# Tuning a Nanobody Against a Peptidase MA-like Domain, One Variant at a Time

The target is the Peptidase MA-like domain-containing protein from Pseudothermotoga, and the binder is a nanobody.

Target sequence: MSELVKLGDVSVALLFKIEKVAEFIKVPAEFDVIIYESENLAEFHQLSNRPYHVAAVYKNGMIITQPFYILKQKGLLEEVLFHEILHSILKKNFQLPAWIEEGFILFITGADFDELRGFHRDYFLRFIRRVRYEEIPDLLDCYRIDSSMECDNGR

Starting nanobody sequence: QVQLQESGGGLVQAGGSLRLSCTASGRTSGFRAMGWFRQAPGKEREFVATVYLSGGSTDYADSVKGRFTISRDNAKNTVYLQMNSLKPEDTAVYYCAASKFPFFDFSDDYAYWGQGTQVTVSS

Predicted starting complex, target first:
């Protein structure tokens, strides 16, 4: 099932977190998210071509998710929505390197490091080791879409 | 399933020092910030200090800058608050807090709190 996530459909707590993040990185809290909720895990694996540990994937302008009831049972639904909403906000405002985009999102959403695998784990570790908390807004600002500002790639 | 346990509180004379500890247990690998708040009788809970996972960055309330130092031992899932040059005004219950969201000013739904430890500074 594909549908646009409306601000009124997300929890008040999630909306406040989105607004806080948007303020922190100095962008509008504006996002366009189209979600396809897979009917079952088999369909999710077929559509996403990802292991069953992956809760959602961005593909062809939409977010393909595992069934919401499964994500709720795992306590992951709000985290998955937050993660994908952040991708939308970031992609509207910045052209980030993958390790910065994913590392920032994994940092902000509180993703469990012990459960991260593959490139998500590598990007997260690179981000938290190289990027100081107070430097994050300036780092992202280097990649702002409407800017020709040159940076030293804030490693 | 997450539990925060403070220790190290007590009675100390003005000018003295105390070191508070907070040990986190359970599912703690998602924490992005840990820190300390305090509440004196009849007053609102106030921020004291925080340490962030990214880069080990720290932040302090103006009232404690230069006197208090926060640190983290990731291997022990423990945060310390070294409190020096204590004043009677520092008398409060000190609460350890942790969050998966790196902003301490969001709702309690996303923050974890200890039970608190009493610090009393006598003149």
């Amino acid at each position: 099932m594909s549908e646009l996530v409306k601000l009124g459909d997300v929890s008040v707590a999630l909306l406040f977190k989105i607004e806080k993040v948007a303020e922190f990185i100095k962008v509008p809290a504006e996002f366009d998210v189209i979600i396809y909720e897979s009917e079952n895990l088999a369909e999710f694996h077929q559509l996403s071509n990802r292991p069953y540990h992956v809760a959602a994937v961005y593909k062809n302008g939409m977010i393909i998710t595992q069934p919401f009831y499964i994500l709720k049972q795992k306590g992951l639904l709000e985290e998955v929505l937050f993660h994908e909403i952040l991708h939308s906000i970031l992609k509207k405002n910045f052209q980030l390197p993958a390790w910065i985009e994913e590392g920032f999102i994994l940092f902000i959403t509180g993703a469990d490091f012990d459960e991260l695998r593959g490139f998500h784990r590598d990007y997260f570790l690179r981000f938290i080791r190289r990027v100081r908390y107070e430097e994050i807004p300036d780092l992202l600002d280097c990649y702002r879409i409407d800017s020709s500002m040159e940076c030293d790639n804030g490693r | 399933q997450v539990q925060l346990q403070e220790s190290g509180g007590g009675l100390v004379q003005a000018g003295g020092s105390l070191r508070l500890s907070c040990t986190a247990s359970g599912r703690t690998s998602g924490f992005r910030a840990m820190g300390w708040f305090r509440q004196a009788p009849g007053k609102e809970r106030e921020f004291v200090a925080t340490v962030y996972l990214s880069g080990g960055s720290t932040d302090y309330a103006d009232s404690v800058k230069g006197r208090f130092t926060i640190s983290r031992d990731n291997a022990k899932n423990t945060v310390y608050l070294q409190m020096n040059s204590l004043k009677p005004e520092d008398t409060a219950v000190y609460y350890c807090a942790a969050s998966k969201f790196p902003f301490f000013d969001f709702s309690d739904d996303y923050a974890y709190w200890g039970q608190g430890t009493q610090v009393t500074v006598s003149s």

Residues are numbered sequentially along each chain. The site on the target combines helical residues, among them K17, K20, V21, F24, F82, F107, I108, I128 and Y133, with a short loop, G110 to D112. It is therefore a mixed surface: greasy patches bordered by acidic and basic side chains.

In the starting model, the nanobody's CDR1 sits by the loop, with R27 and S29 both reaching the target's D112. CDR2 lies along I128, Y133 and E134. CDR3 places F101, P102 and F103 over the apolar patch around V21 and I108.

Every structure and every outcome below is computed by a prediction model; nobody has measured binding. Each variant is compared with the parent sequence, meaning the best design so far.

## 1. R32→K

R32 is in CDR1. Its side chain hydrogen-bonds to the backbone of the target's L106, F107 and A111, and also rests against F107, G110 and F124. The mutation to lysine keeps the positive charge.

The variant is predicted to be strongly damaging, so the parent sequence stays unchanged. The model finds no reliable placement for K32, and no new contacts can be read. A likely reason is that lysine has fewer hydrogen-bonding groups than arginine, so charge alone does not replace what R32 does.

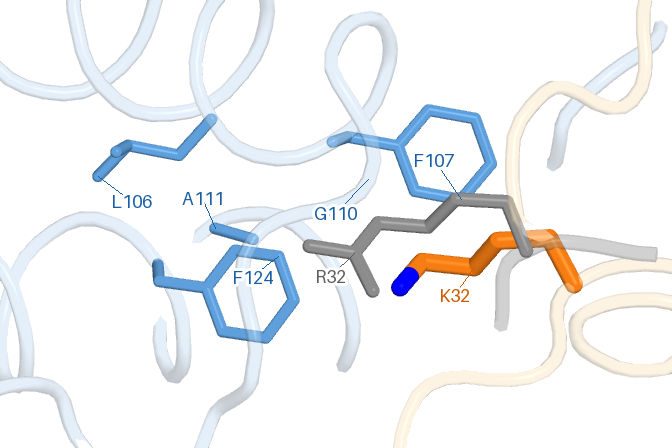
R32→K in close-up, with the old side chain gray, the new one orange and the target's L106, F107, G110, A111 and F124 blue. These views use one predicted model apiece and draw its polar contacts as dashes; the text goes by what most predictions agree on, which may be fewer bonds.

## 2. S29→K + R32→V + Y52→M

This variant changes two CDR1 residues and one in CDR2. In the parent sequence, S29 hydrogen-bonds to the target's D112, R32 makes the contacts described above, and Y52 lies against the target's Y133.

By the model, this variant is far less likely to bind, and the parent sequence is kept. None of the three new side chains has a dependable position. Valine's side chain cannot form hydrogen bonds, so losing R32 probably contributes, but the three effects cannot be separated here.

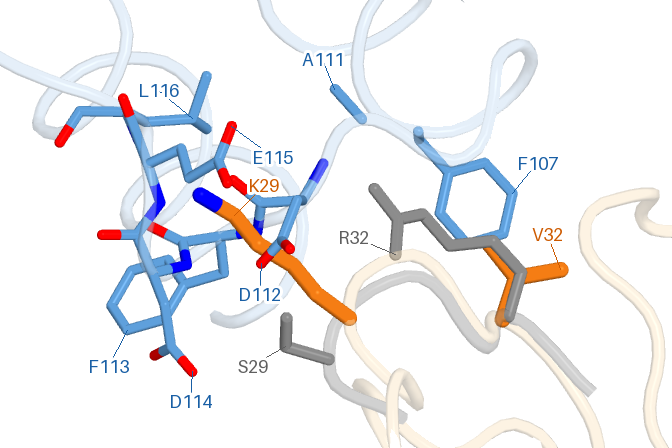
S29→K and R32→V laid onto the earlier design's pose, near the target's F107, A111, D112, F113, D114, E115 and L116.

## 3. S57→Y

S57, in CDR2, is a small polar residue whose side chain hydrogen-bonds to the backbone of the target's Y133 and to the target's E134. The mutation puts a large aromatic ring in its place.

The prediction is much worse binding, and the parent sequence does not change. The interface is not modelled with confidence, so Y57 has no contacts to report. Tyrosine's bulk may be hard to fit where serine sat.

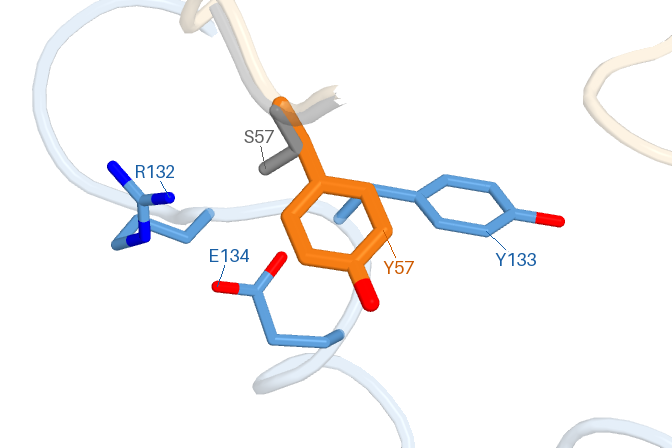
S57→Y laid onto the earlier design's pose, beside the target's R132, Y133 and E134.

## 4. G30→S + P102→K + F103→L

G30, in CDR1, only grazes the target's G110, A111 and D112. In CDR3, P102 covers the target's F107 and I108, while F103 packs against K20, V21, F24 and I108. The variant adds a hydroxyl group, a positive charge and a smaller apolar side chain, respectively.

Taken together, the mutations are predicted to be highly deleterious, and none is carried forward. The model gives no trustworthy pose for them. A charged lysine looks poorly suited to the apolar surface under P102, though this variant alone cannot assign the blame.

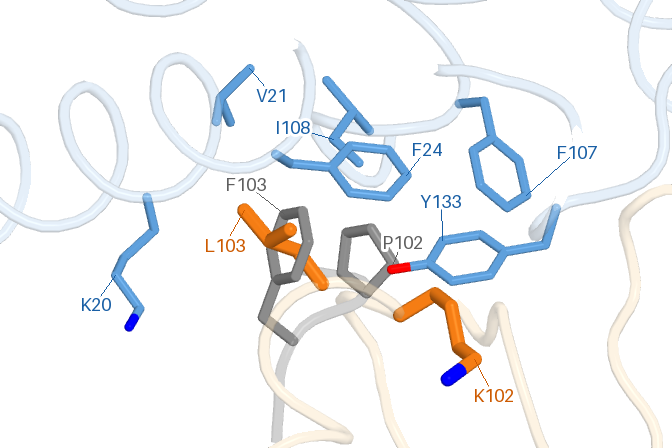
P102→K and F103→L in close-up, with the target's K20, V21, F24, F107, I108 and Y133.

## 5. F103→L

Here the CDR3 leucine is tested alone. It replaces a phenylalanine that packs on the target's K20, V21, F24 and I108.

This mutation is predicted to be advantageous, and the variant becomes the new parent sequence. L103 keeps all four packing contacts, adds the target's Y133, and forms a hydrogen bond from its own backbone to K20. Leucine is smaller but still apolar, which may let it settle well here. The result also suggests that the harm in the previous variant came from G30→S, P102→K or the combination, not from leucine by itself.

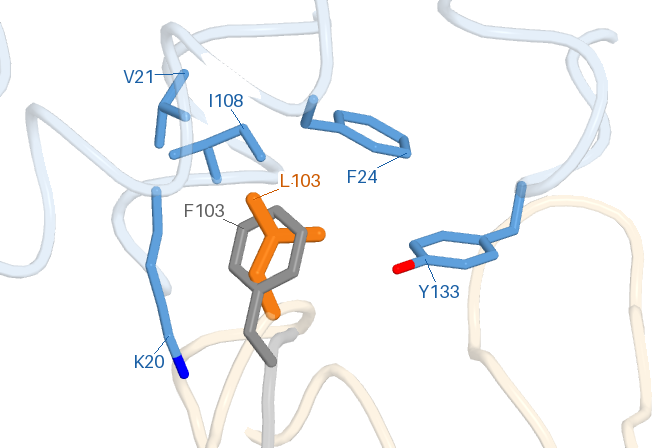
F103→L in close-up, with the target's K20, V21, F24, I108 and Y133.

## 6. F101→S

F101, in CDR3, packs against the target's K17, K20, V21, F82 and I108. The mutation swaps this large aromatic side chain for a small polar one.

The variant is predicted to bind far worse, so the parent sequence stands. S101 cannot be placed with confidence. Serine offers little apolar surface to cover V21, F82 and I108, which probably explains the drop.

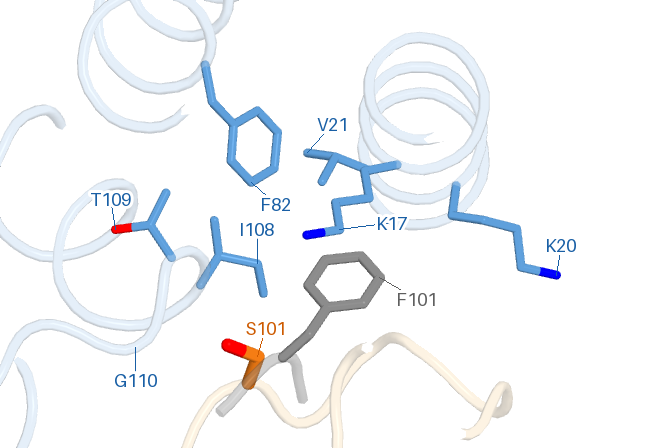
F101→S in close-up, with the target's K17, K20, V21, F82, I108, T109 and G110.

## 7. G55→A

G55 is in CDR2, where its backbone pairs by hydrogen bonds with the backbone of the target's I128 and V131. The mutation adds a single methyl group.

Small as it is, the change is predicted to be severely damaging, and it is not adopted. A55 now packs on the target's Y133, but the backbone pairing is gone. Nearby, Y52 loses Y133, L53 loses I128, and S54 loses its backbone pairing with Y133. A new backbone hydrogen bond from K100 to the target's G110 does not make up for this in the prediction. The extra methyl may keep the two backbones from coming close.

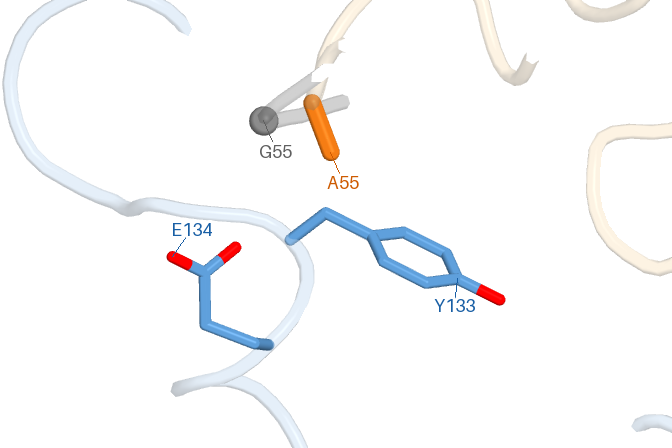
G55→A with the old binder laid onto the new pose, near the target's Y133 and E134.

## 8. S57→G + F101→W + L103→V

In the parent sequence, S57 touches the target's Y133 and E134, F101 covers the patch from K17 to I108, and L103 packs on K20, V21, F24, I108 and Y133. The variant removes one side chain, enlarges another and trims the third.

It is far inferior by the score, and the parent sequence remains in place. No new contact is predicted reliably. Tryptophan is larger than phenylalanine and may not fit the same space, but any of the three mutations could be responsible.

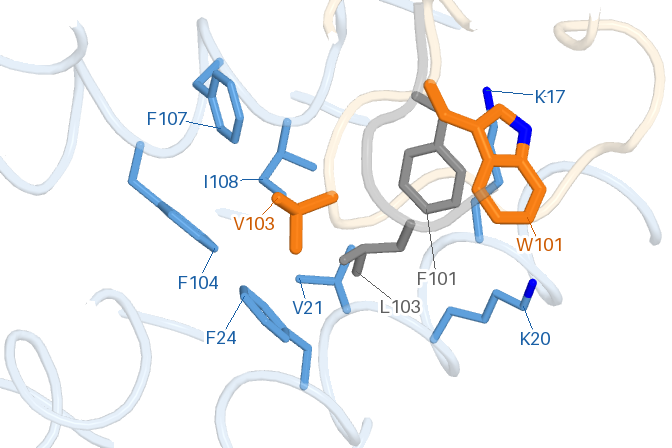
F101→W and L103→V laid onto the earlier design's pose, near the target's K17, K20, V21, F24, F104, F107 and I108.

## 9. F101→V

F101 is changed alone again, this time to a side chain that is apolar but smaller and not aromatic. The contacts at stake are the target's K17, K20, V21, F82 and I108.

The mutation is predicted to be strongly deleterious, leaving the parent sequence as it was. V101 has no settled position in the model. Being apolar is evidently not enough in this prediction; valine probably covers too little of the patch.

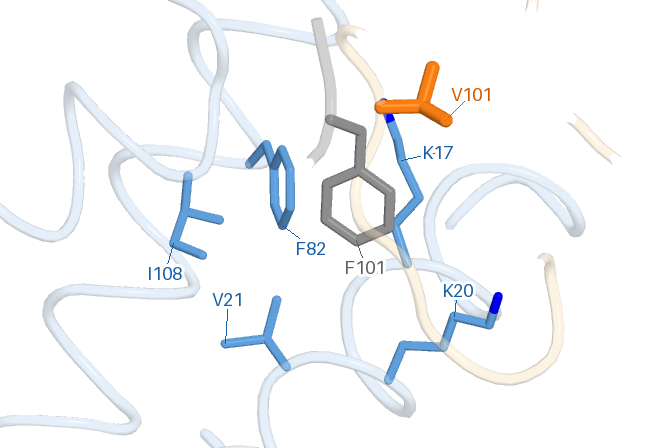
F101→V laid onto the earlier design's pose, with the target's K17, K20, V21, F82 and I108.

## 10. G30→A

G30 lies at the edge of CDR1, in light contact with the target's G110, A111 and D112. Alanine adds one methyl group.

The mutation is predicted to be neutral, and the parent sequence is retained. A30 touches the same three residues just as lightly. Elsewhere, S29 gains contact with the target's D114 while F101 loses I108. With so little contact at this position, a small apolar addition plausibly matters little.

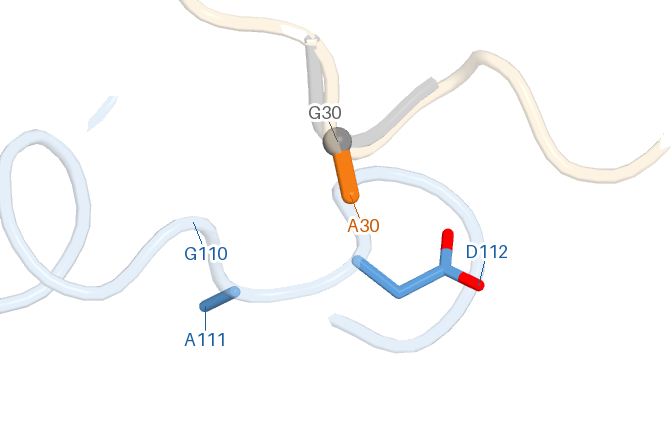
G30→A in close-up, with the target's G110, A111 and D112.

## 11. S29→G

S29, in CDR1, hydrogen-bonds to the target's D112. Glycine has no side chain with which to keep that bond.

Even so, the variant is predicted to bind better, and it becomes the parent sequence. G29 pairs backbone to backbone with the target's F113. L53 also gains packing on F124, and the backbone of P102 gains a hydrogen bond to Y133. Glycine's small size may allow the closer backbone approach.

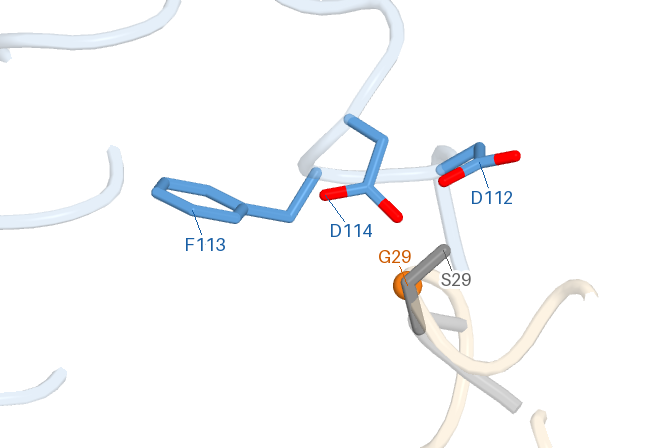
S29→G in close-up, with the target's D112, F113 and D114.

## 12. F104→Y

F104, in CDR3, has only slight contact with the target's K20. Tyrosine keeps the ring and adds a hydroxyl group.

The model predicts that this mutation is tolerated, with no real gain or loss, so it is not carried forward. Y104 makes no lasting contact with the target. L103's backbone hydrogen bond to K20 and D105's salt bridge with K20 both disappear, and the contacts do not explain why the prediction holds level despite that.

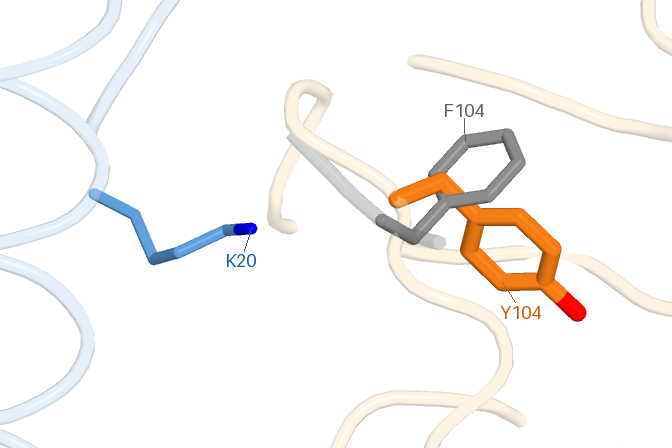
F104→Y in close-up, with the target's K20.

## 13. G30→S + Y52→L + S57→Y

G30 lightly touches the target's loop and F113, Y52 packs on the target's Y133, and S57 hydrogen-bonds to Y133's backbone and to E134. The variant changes all three.

It is predicted to bind worse, and the parent sequence stays. S30 packs on D112, while L52 and Y57 both pack on Y133. R27 gains E115, but L53 loses F124 and I128, and S54 loses F107. The lost apolar packing may outweigh the gains, though this variant does not show which mutation causes it.

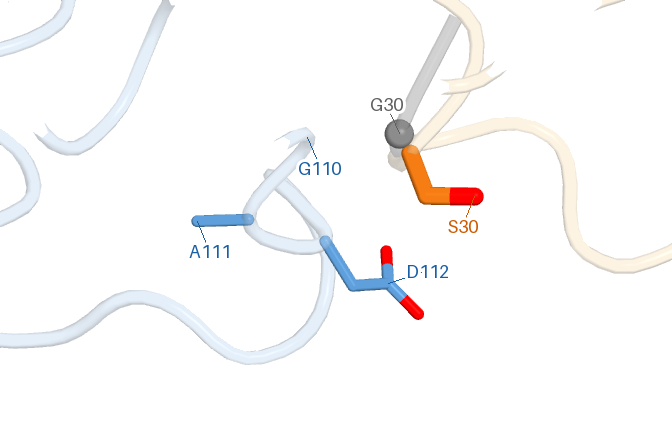
G30→S in close-up, with the target's G110, A111 and D112.

## 14. S57→Y

This CDR2 mutation returns alone, now in the improved parent sequence. S57 still hydrogen-bonds to the backbone of the target's Y133 and to E134.

It is again predicted to be very damaging, and the parent sequence is unchanged. This time the contacts are visible: Y57 packs on Y133, but both of serine's hydrogen bonds are lost. L53 loses F124 and I128, and S54 loses its side-chain hydrogen bond to Y133's backbone. The bulky ring probably disturbs its CDR2 neighbors.

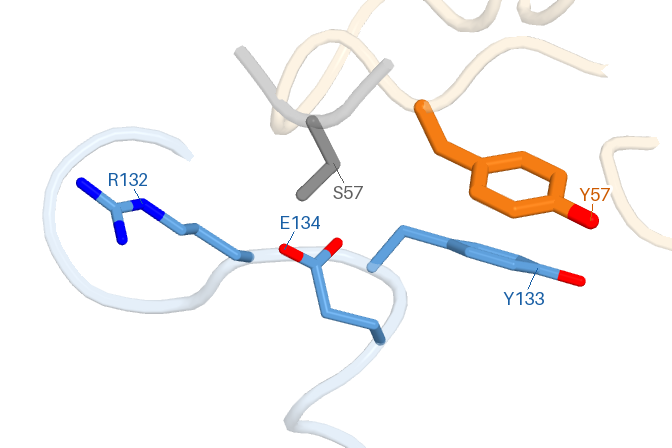
S57→Y in close-up, with the target's R132, Y133 and E134.

## 15. Y52→L + S54→I + F104→A

Y52 packs on the target's Y133. S54 packs on F107 and hydrogen-bonds to Y133's backbone through both its side chain and its own backbone. F104 hardly meets K20. The variant makes two CDR2 residues aliphatic and trims one CDR3 residue.

The combination is predicted to be beneficial, and it becomes the parent sequence. L52 keeps Y133, I54 packs on F107 and I128, and A104 has no steady contact. The cost is S54's hydrogen bonds, L53's packing on F124 and I128, and G55's backbone pairing with I128. Isoleucine's apolar side chain plausibly suits F107 and I128, but the gain cannot be divided among the three mutations.

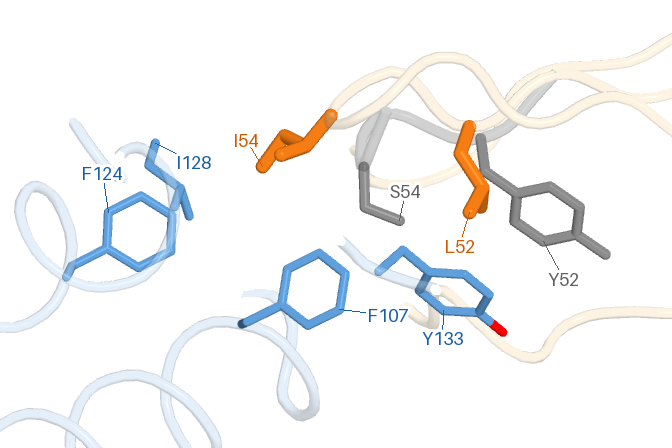
Y52→L and S54→I with the old binder laid onto the new pose, near the target's F107, F124, I128 and Y133.

## The best design

The last parent sequence is the overall best. It carries S29→G, Y52→L, S54→I, F103→L and F104→A, and is predicted to be far superior to the starting nanobody.

Final nanobody sequence: QVQLQESGGGLVQAGGSLRLSCTASGRTGGFRAMGWFRQAPGKEREFVATVLLIGGSTDYADSVKGRFTISRDNAKNTVYLQMNSLKPEDTAVYYCAASKFPLADFSDDYAYWGQGTQVTVSS

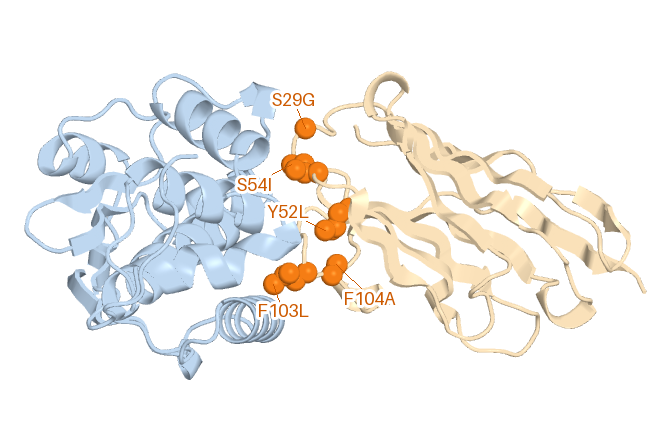
The whole final complex, with the target pale blue, the binder pale orange and the side chains that differ from the start shown as orange spheres.

## What this target wants from a binder

The predictions favor a large aromatic side chain at position 101, over the target's K17, K20, V21 and F82. Serine and valine both fail there when tested alone; tryptophan fails only in company, so its own effect is open. Beside it, position 103 favors leucine over phenylalanine, against V21, F24 and Y133. P102 covers F107 and I108, and lysine there is suspect but never tested alone.

In CDR1, the predictions favor keeping arginine at 32, where its side chain bonds to the target's backbone; lysine is not an adequate substitute. Position 29 favors glycine, which pairs with F113 through its backbone. Position 30 tolerates alanine, while serine there remains unresolved.

In CDR2, a small polar serine at 57 is favored and tyrosine is best avoided. G55 should stay glycine, since even alanine is predicted to be costly. Aliphatic residues at 52 and 54 look promising over Y133, F107 and I128, but their support comes from a combined variant. Position 104 seems permissive, as it scarcely meets the target.

Charge also has a place at the edges: in the final model, R27 pairs with the target's D112 and E115, and D105 and D109 pair with K20. None of these three was mutated, so their importance is an expectation rather than a tested result.